User: The target is a winged helix-turn-helix domain-containing protein: MSTLKTKKTLSQCDQILQHLQSGKTINPRQAWNLFGCYRLGARIHDLRKQNFPIVTKIIYKNGGNFAEYSLRIG

The starting nanobody, numbered sequentially along its chain, is: QLQLVESGGGLVQAGGSLRLSCTASGFTFLMGWFRQGPGKEREFVASISTISGSTNYADSVKGRFTISRDNAKNTLYLQMNSLKSEDTAVYYCAAGKFYSLSSGYLESGYDYWGKGTRVTVSS

Computed backbone of the complex, before any changes:
């Protein structure tokens, strides 16, 4: 139960981390659509606590804004 | 194709120290050391996440070996102290394309392997 669900199933944190490691960014809509993740901010907080250098960029569109996250490599 | 080149192996007396190096031709998120002793299967020694710095160690080497990385040179190190005869093995540098929070100690997490460097610990 508390370990991996199957050897091919990743936790939401690992799914997001793998996505970011491939050079892609992620926003809340993408996290829901790709991984079923309603709480992207919480997952990003979890990854930051483990010292992953995640960068937040605020995107302004259509009179609103949202966070876009990426992994800083250098 | 990523290349990994180990160096620093040799003959050392028990109780002594040795530092292994591994130079990578490119960036990966996971690097580690494995070893294969005479007549034994290859086993995990230590791993590091190249961007978070998180490390793992096999129980048999905890407190004696230290994995580290030079950020600027894509070079992985294994500092081996208090060496014992059971540390005699060929040591392999390994690298994985991705780091996973759950699998850095498994061979299946590593996509690239060096040719190995021999360490012999004499009594």
């Amino acid at each position: 139960m508390s370990t991996l669900k199957t050897k091919k199933t990743l936790s939401q944190c690992d799914q997001i981390l793998q996505h970011l490691q491939s050079g892609k960014t992620i926003n809340p809509r993408q996290a829901w659509n790709l991984f079923g993740c309603y709480r992207l901010g919480a997952r990003i907080h979890d990854l930051r606590k483990q010292n992953f250098p995640i960068v937040t960029k605020i995107i302004y569109k259509n009179g609103g804004n949202f966070a876009e996250y990426s992994l800083r490599i250098g | 194709q990523l290349q990994l080149v180990e160096s620093g192996g040799g003959l050392v007396q028990a109780g002594g120290s040795l530092r292994l190096s591994c130079t990578a031709s490119g960036f990966t998120f996971l690097m580690g050391w494995f070893r294969q002793g005479p007549g034994k299967e290859r086993e995990f020694v230590a791993s590091i996440s190249t961007i978070s710095g998180s490390t793992n160690y096999a129980d048999s080497v905890k407190g004696r070996f230290t994995i580290s990385r030079d950020n600027a040179k894509n070079t992985l190190y294994l500092q081996m102290n208090s060496l014992k005869s059971e540390d005699t093995a060929v040591y392999y540098c390994a690298a994985g394309k991705f780091y996973s929070l759950s699998s850095g100690y498994l061979e299946s997490g590593y996509d690239y392997w060096g040719k190995g460097t021999r360490v012999t610990v004499s009594s």

All structures and outcomes here are computed predictions, and none is a measurement.

Tell me plainly whether F29Q in the binder helps or harms binding.

Model: It harms predicted binding severely. Binder Phe29 rests against target Gln21, Leu71 and Ile73, and with glutamine the nanobody has no reliable placement. A polar amide probably covers this largely hydrophobic patch poorly. The starting design remains the reference, meaning the best design so far.

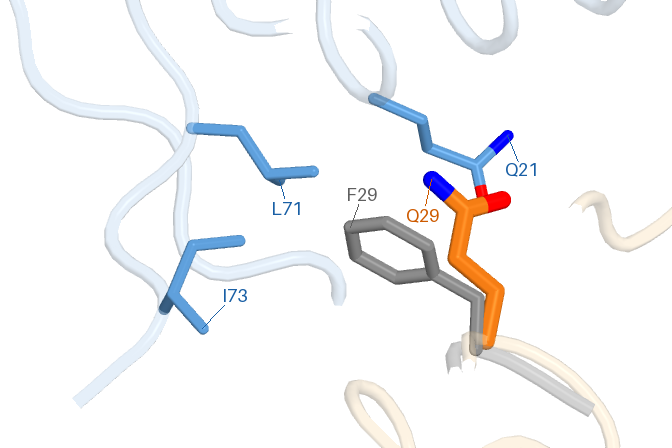
F29Q overlaid on the reference pose, with the old side chain gray, the new one orange, and target Gln21, Leu71 and Ile73 blue. The close-ups each come from a single predicted structure, whose polar contacts are dashed; the text follows the consensus of the predictions, so the two can differ.

User: How do F27M, S100M and S102R together look for binding?

Model: Poor; predicted binding deteriorates. In the reference, binder Phe27 lies against target Ile73, while Ser100 hydrogen-bonds to target Asp14 and Ser102 grazes it. Methionine cannot replace the Ser100 hydroxyl, which may matter, but the variant's pose is uncertain and the three effects cannot be separated.

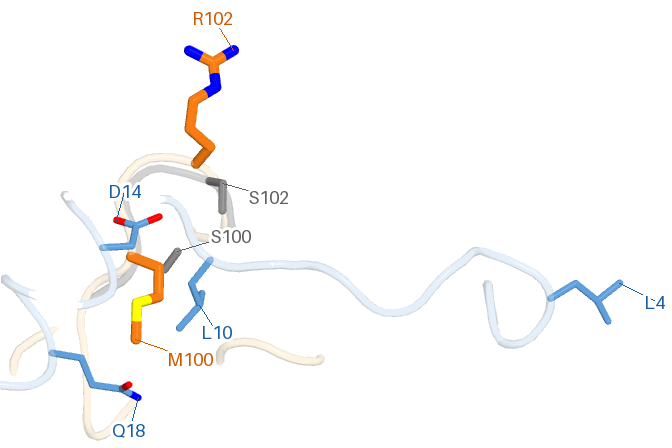
S100M and S102R with target Leu4, Leu10, Asp14 and Gln18.

User: Does combining S49F, S54N and F98Y weaken or strengthen binding?

Model: Neither; predicted binding is about steady, so the reference stays. Two marginal contacts become firmer: binder Phe49 packs against target Phe52, and Asn54 hydrogen-bonds to the target's Gln50 backbone. Tyr98 keeps the old ring's contacts with target Gln21 and Ser22. However, binder Ile51 loses target Phe52, and binder Ser52 trades target Asn51 and Phe52 for Pro53. The gains and losses may cancel.

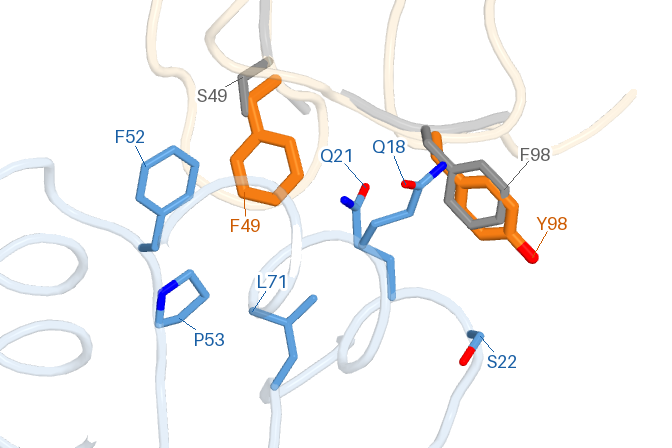
F98Y and S49F with target Gln21, Ser22, Phe52 and Pro53.

User: Does F29I help or harm?

Model: It harms modelled binding, though less than glutamine does. The contacts of binder Phe29 with target Gln21, Leu71 and Ile73 give way to an uncertain pose. Isoleucine is hydrophobic, but its short, branched shape probably lacks the ring's reach and flat face.

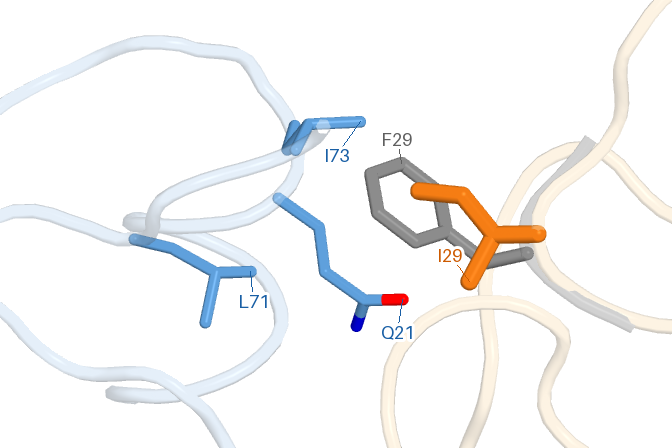
F29I beside target Gln21, Leu71 and Ile73.

User: How does S102G look for binding?

Model: Very poor; computed binding falls sharply, with no dependable pose. Binder Ser102 only brushes target Asp14, so its contacts don't explain a loss this large. Glycine might loosen the loop that presents the neighboring Ser100 and Leu101 to the target.

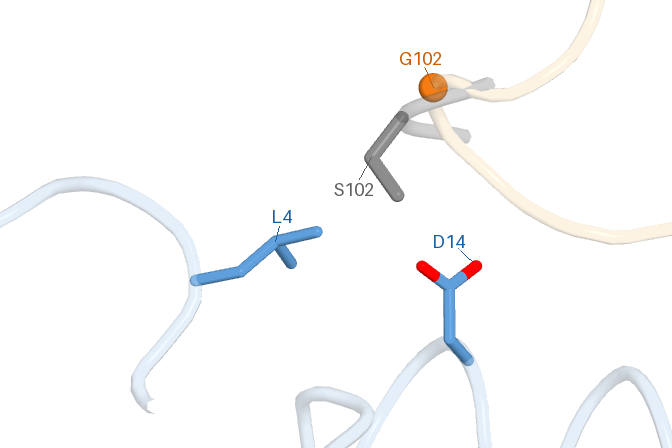
S102G overlaid on the reference pose, near target Leu4 and Asp14.

User: Does S102R alone weaken or strengthen binding?

Model: It greatly weakens predicted binding. Replacing serine's light touch on target Asp14 with a positive charge could in principle make a salt bridge, yet no convincing complex emerges. Since glycine also fares badly, this binder position may need a small polar side chain.

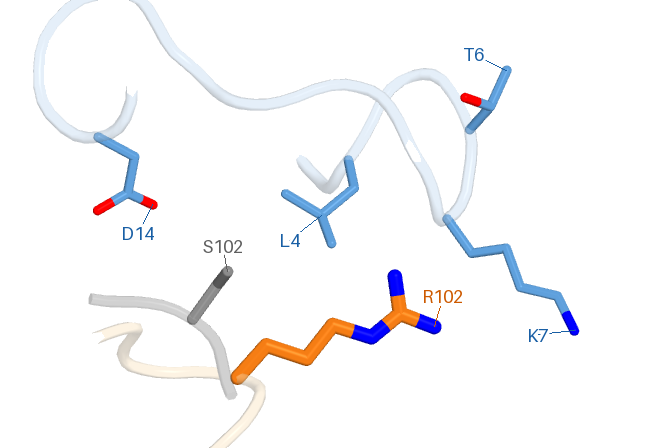
S102R overlaid on the reference pose, near target Leu4, Thr6, Lys7 and Asp14.

User: Tell me whether F98L helps or harms.

Model: It harms predicted binding badly. Binder Phe98 lies against Gln21 and Ser22 on a target helix, whereas the leucine variant cannot be placed with confidence. A flat ring can stack against a glutamine amide, which may be why another hydrophobic residue is not enough.

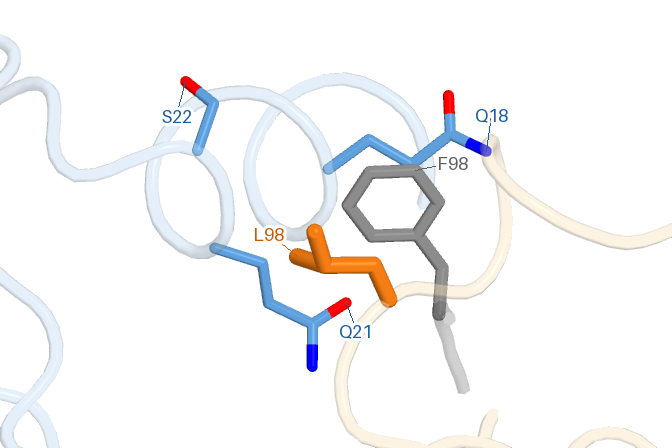
F98L beside target Gln18, Gln21 and Ser22.

User: And how does F98S look?

Model: Very poor; binding is expected to drop steeply. Serine removes the ring that covers target Gln21 and Ser22, and the pose becomes unreliable. Although those target residues are polar, a small hydroxyl apparently cannot make up for the lost surface.

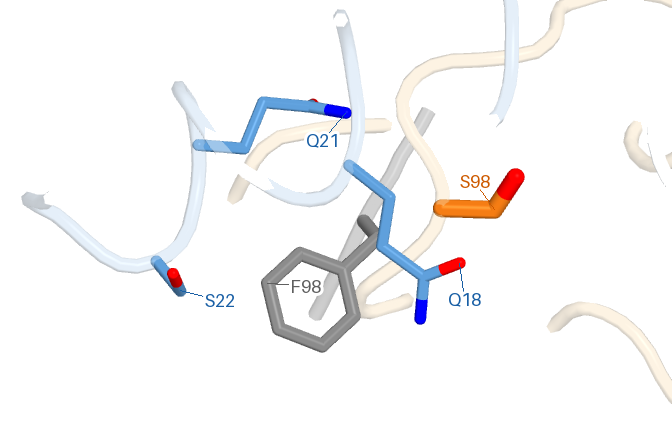
F98S overlaid on the reference pose, with target Gln18, Gln21 and Ser22.

User: Does F29Y weaken or strengthen binding to the target?

Model: Neither; modelled binding holds roughly level. Binder Tyr29 still packs against target Gln21 and Ile73, loses Leu71, and adds a hydrogen bond to the Gln21 backbone. Set beside glutamine and isoleucine, this suggests that the aromatic ring is what counts. The reference keeps Phe29.

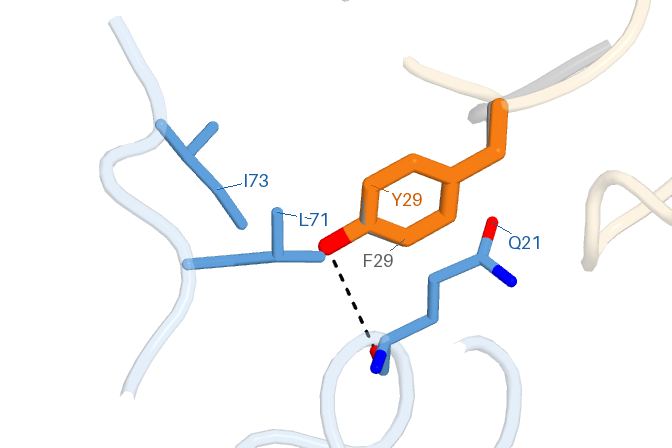
F29Y beside target Gln21, Leu71 and Ile73.

User: Do F29D, F98S and L101V together help or harm?

Model: They harm predicted binding heavily, leaving no trustworthy pose. Both binder rings that meet target Gln21 disappear. Valine also shortens binder Leu101, which touches target Asp14, Gln50 and Phe52 and bonds to Asp14 through its backbone. F98S is very damaging alone, so this says little about valine or aspartate individually.

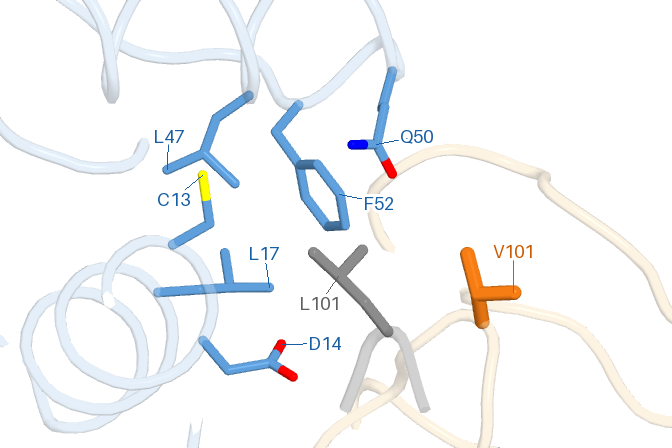
L101V overlaid on the reference pose, among target Asp14, Leu17, Leu47, Gln50 and Phe52.

User: How does S103Y look for binding?

Model: Promising: predicted binding improves. Binder Ser103 has no consistent partner, but tyrosine reaches a target loop, packing against Lys8 and Leu10 and hydrogen-bonding to the Thr9 backbone. Its ring plausibly suits the leucine and the lysine's hydrocarbon stem, while its hydroxyl offers a polar group. Binder Ile51 also gains contact with target Ile73, and Phe98 with target Gln18. This variant becomes the reference.

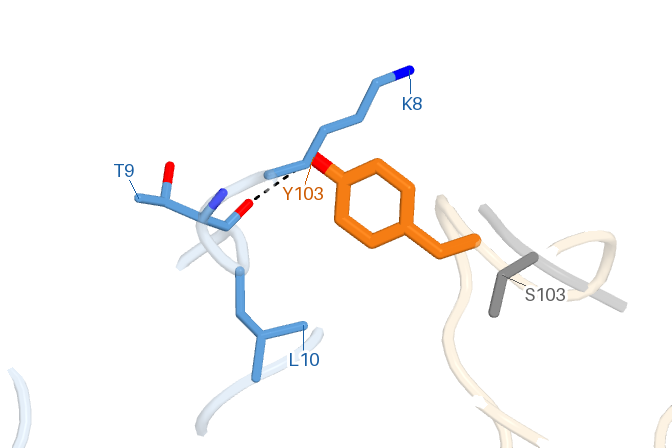
S103Y beside target Lys8, Thr9 and Leu10.

User: Does L101Y weaken or strengthen binding from there?

Model: It weakens computed binding. Binder Tyr101 keeps leucine's backbone hydrogen bond and packing with target Asp14, but leans on target Gln50 instead of Phe52. Elsewhere, binder Phe29 loses target Leu71, and Tyr103 loses its bond to target Thr9. The larger side chain may fit poorly and shift the surrounding interface, so Leu101 stays.

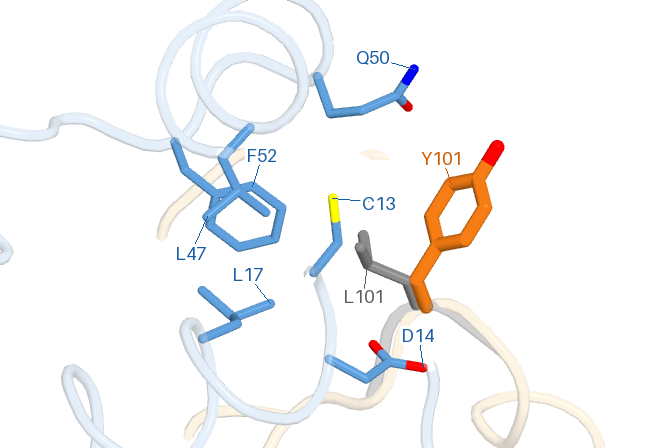
L101Y among target Asp14, Leu17, Leu47, Gln50 and Phe52.

User: Plainly, does the set F98N, Y99H and Y103S help or harm?

Model: It harms modelled binding greatly, and the placement is uncertain. The binder gives up the Phe98 ring on target Gln18, Gln21 and Ser22, along with Tyr103's hold on the target loop. Histidine also shrinks Tyr99, which contacts target Phe52 and makes a backbone hydrogen bond to target Gln21. Lost aromatic surface is a likely cause, though each substitution's share is unknown.

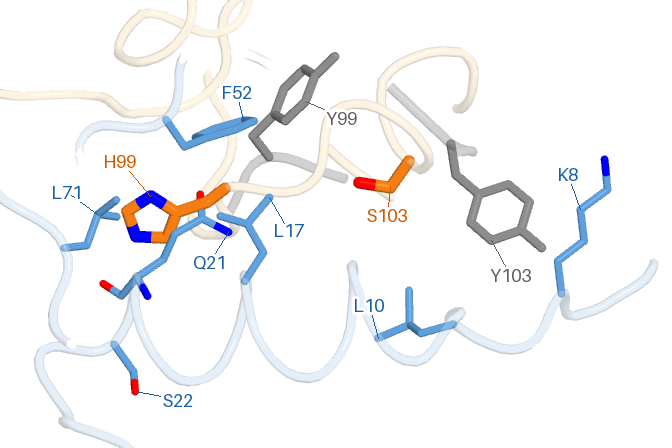
Y99H and Y103S overlaid on the reference pose, with target Lys8, Leu10, Gln21 and Phe52.

User: How do F29L, S49L and S52G look together?

Model: Very poor; predicted binding deteriorates markedly, with no settled pose. In the reference, binder Phe29 covers target Gln21, Leu71 and Ile73, binder Ser52 meets target Asn51 and Phe52, and Ser49 skims that same phenylalanine. Losing the ring at 29 fits the earlier variants, but the other substitutions may contribute.

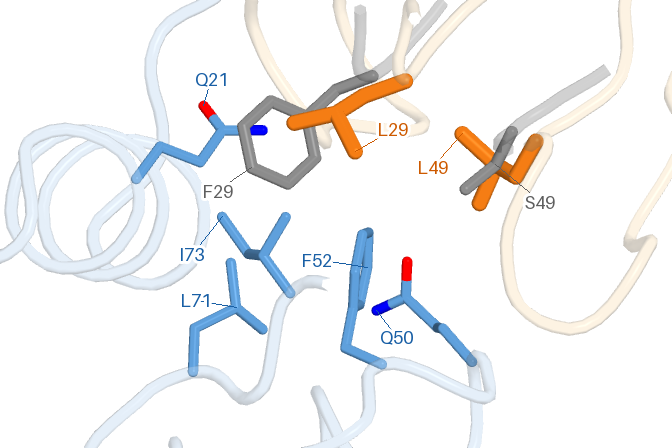
F29L and S49L with target Gln21, Phe52, Leu71 and Ile73.

User: Does S54N by itself weaken or strengthen binding?

Model: It strengthens predicted binding by a wide margin. Binder Ser54 scarcely reaches target Gln50, while the longer asparagine hydrogen-bonds to its backbone. The same bond appears in the neutral variant containing S49F and F98Y, so those substitutions may offset its benefit, or the benefit may depend on Tyr103. The reference now carries S103Y and S54N.

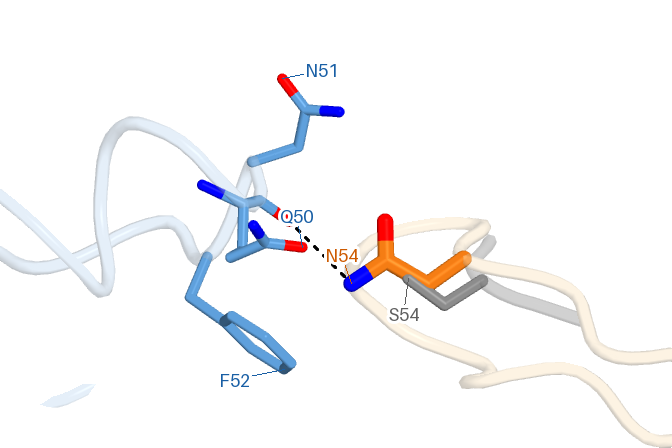
S54N beside target Gln50, Asn51 and Phe52.

User: Does S100K help or harm binding?

Model: It does severe harm in the prediction. Binder Ser100 hydrogen-bonds to target Asp14, and the lysine variant finds no reliable arrangement. Despite its complementary charge, lysine is probably too long for a place where a short hydroxyl already reaches the carboxylate.

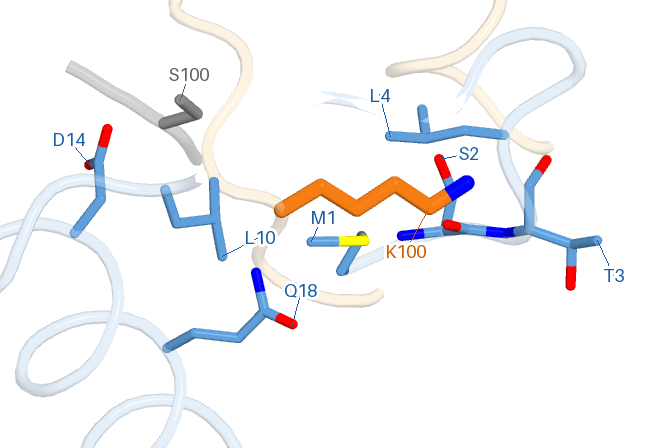
S100K overlaid on the reference pose, with target Leu4, Leu10, Asp14 and Gln18.

User: How does a variant with S49R, Y99H and S108R look?

Model: Very poor; expected binding falls far below the reference. Binder Ser49 and Ser108 only graze target Phe52 and Lys5, respectively, while Tyr99 engages target Phe52 and Gln21. The arginines could bring crowding or repulsion from Lys5, and histidine offers less packing surface. Without a credible pose, these remain guesses.

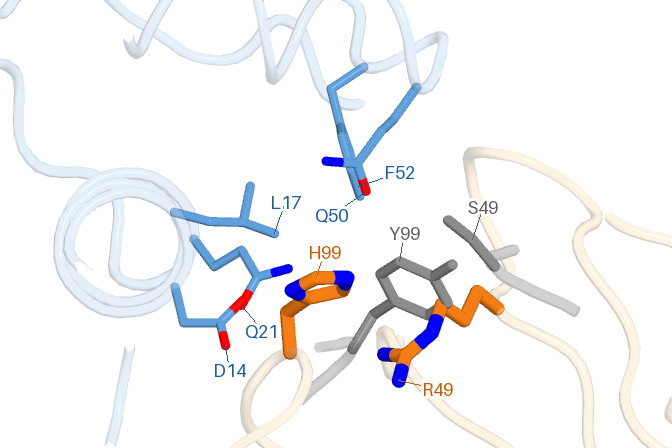
Y99H and S49R with target Leu17, Gln21, Gln50 and Phe52.

User: Do F98S, S100A and Y110Q weaken or strengthen binding?

Model: They weaken predicted binding drastically, and the complex is poorly defined. The binder loses both the ring against target Gln18, Gln21 and Ser22 and the hydroxyl that bonds to target Asp14. Binder Tyr110 has no persistent target contact to lose. F98S could account for the drop, so the cost of the other two is unresolved.

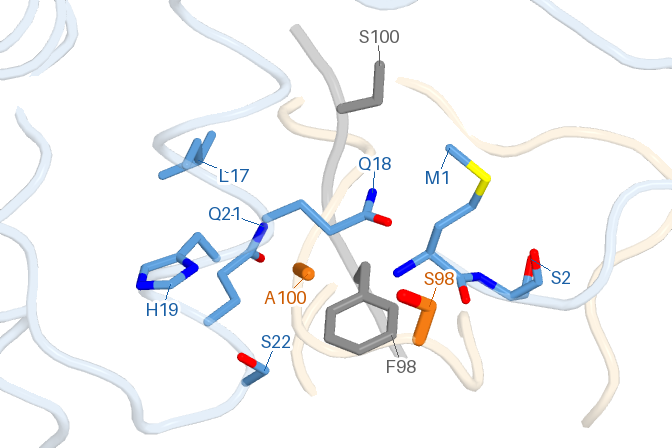
F98S and S100A overlaid on the reference pose, with target Leu17, Gln18, Gln21 and Ser22.

User: Tell me whether I51V, S52G and G104Y together help or harm.

Model: They help predicted binding, and all three enter the reference. Binder Val51 keeps isoleucine's contacts with target Pro53 and Leu71 and exchanges Phe52 for Ile73. Binder Gly52 only skims target Asn51 and Pro53, where serine packs against Asn51 and Phe52. Position 104 has no stable target contact before or after. Binder Tyr103 gains packing with target Thr9, while Phe29 loses target Leu71 and Leu101 loses target Phe52. These mixed changes don't clearly explain the gain, and no single substitution can take the credit.

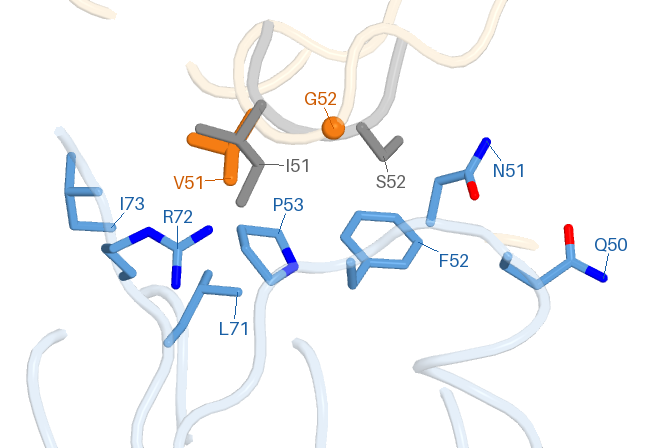
I51V and S52G with target Asn51, Phe52, Pro53, Leu71 and Ile73.

User: Which design ranks best overall?

Model: The one carrying I51V, S52G, S54N, S103Y and G104Y. It is predicted to bind far better than the start, and its interface is modelled with confidence.

Its sequence is: QLQLVESGGGLVQAGGSLRLSCTASGFTFLMGWFRQGPGKEREFVASISTVGGNTNYADSVKGRFTISRDNAKNTLYLQMNSLKSEDTAVYYCAAGKFYSLSYYYLESGYDYWGKGTRVTVSS

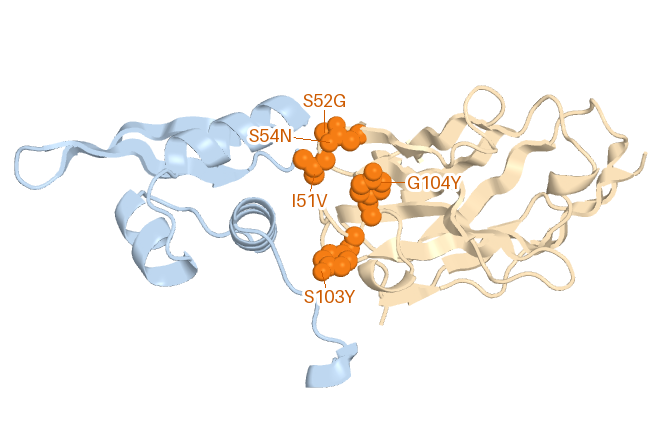
The whole complex, with the target pale blue, the binder pale orange, and side chains that differ from the start as orange spheres.

User: What does this target want from a binder?

Model: The predictions favor aromatic rings around target Gln21. Phenylalanine or tyrosine serves at binder position 29, and phenylalanine at 98, where tyrosine is tolerated in one combination. Binder Phe27 and Tyr99 add packing against target Ile73 and Phe52, respectively, though neither is varied alone.

At target Asp14, they favor short hydrogen-bond donors and backbone contacts. In the best design, binder Ser100 and Ser102 bond to it through their side chains, and Leu101 and Ser102 through their backbones. Further out, they reward side chains that reach the target's backbone: Tyr103 at target Thr9, and Asn54 at target Gln50. Binder Val51, on the hydrophobic patch of target Pro53, Leu71 and Ile73, is supported only as a set with Gly52 and Tyr104.

The predictions argue against removing the rings at binder positions 29 and 98, enlarging Leu101 to tyrosine, putting glycine at 102, or placing long positive side chains at 100 or 102 merely because an aspartate is nearby.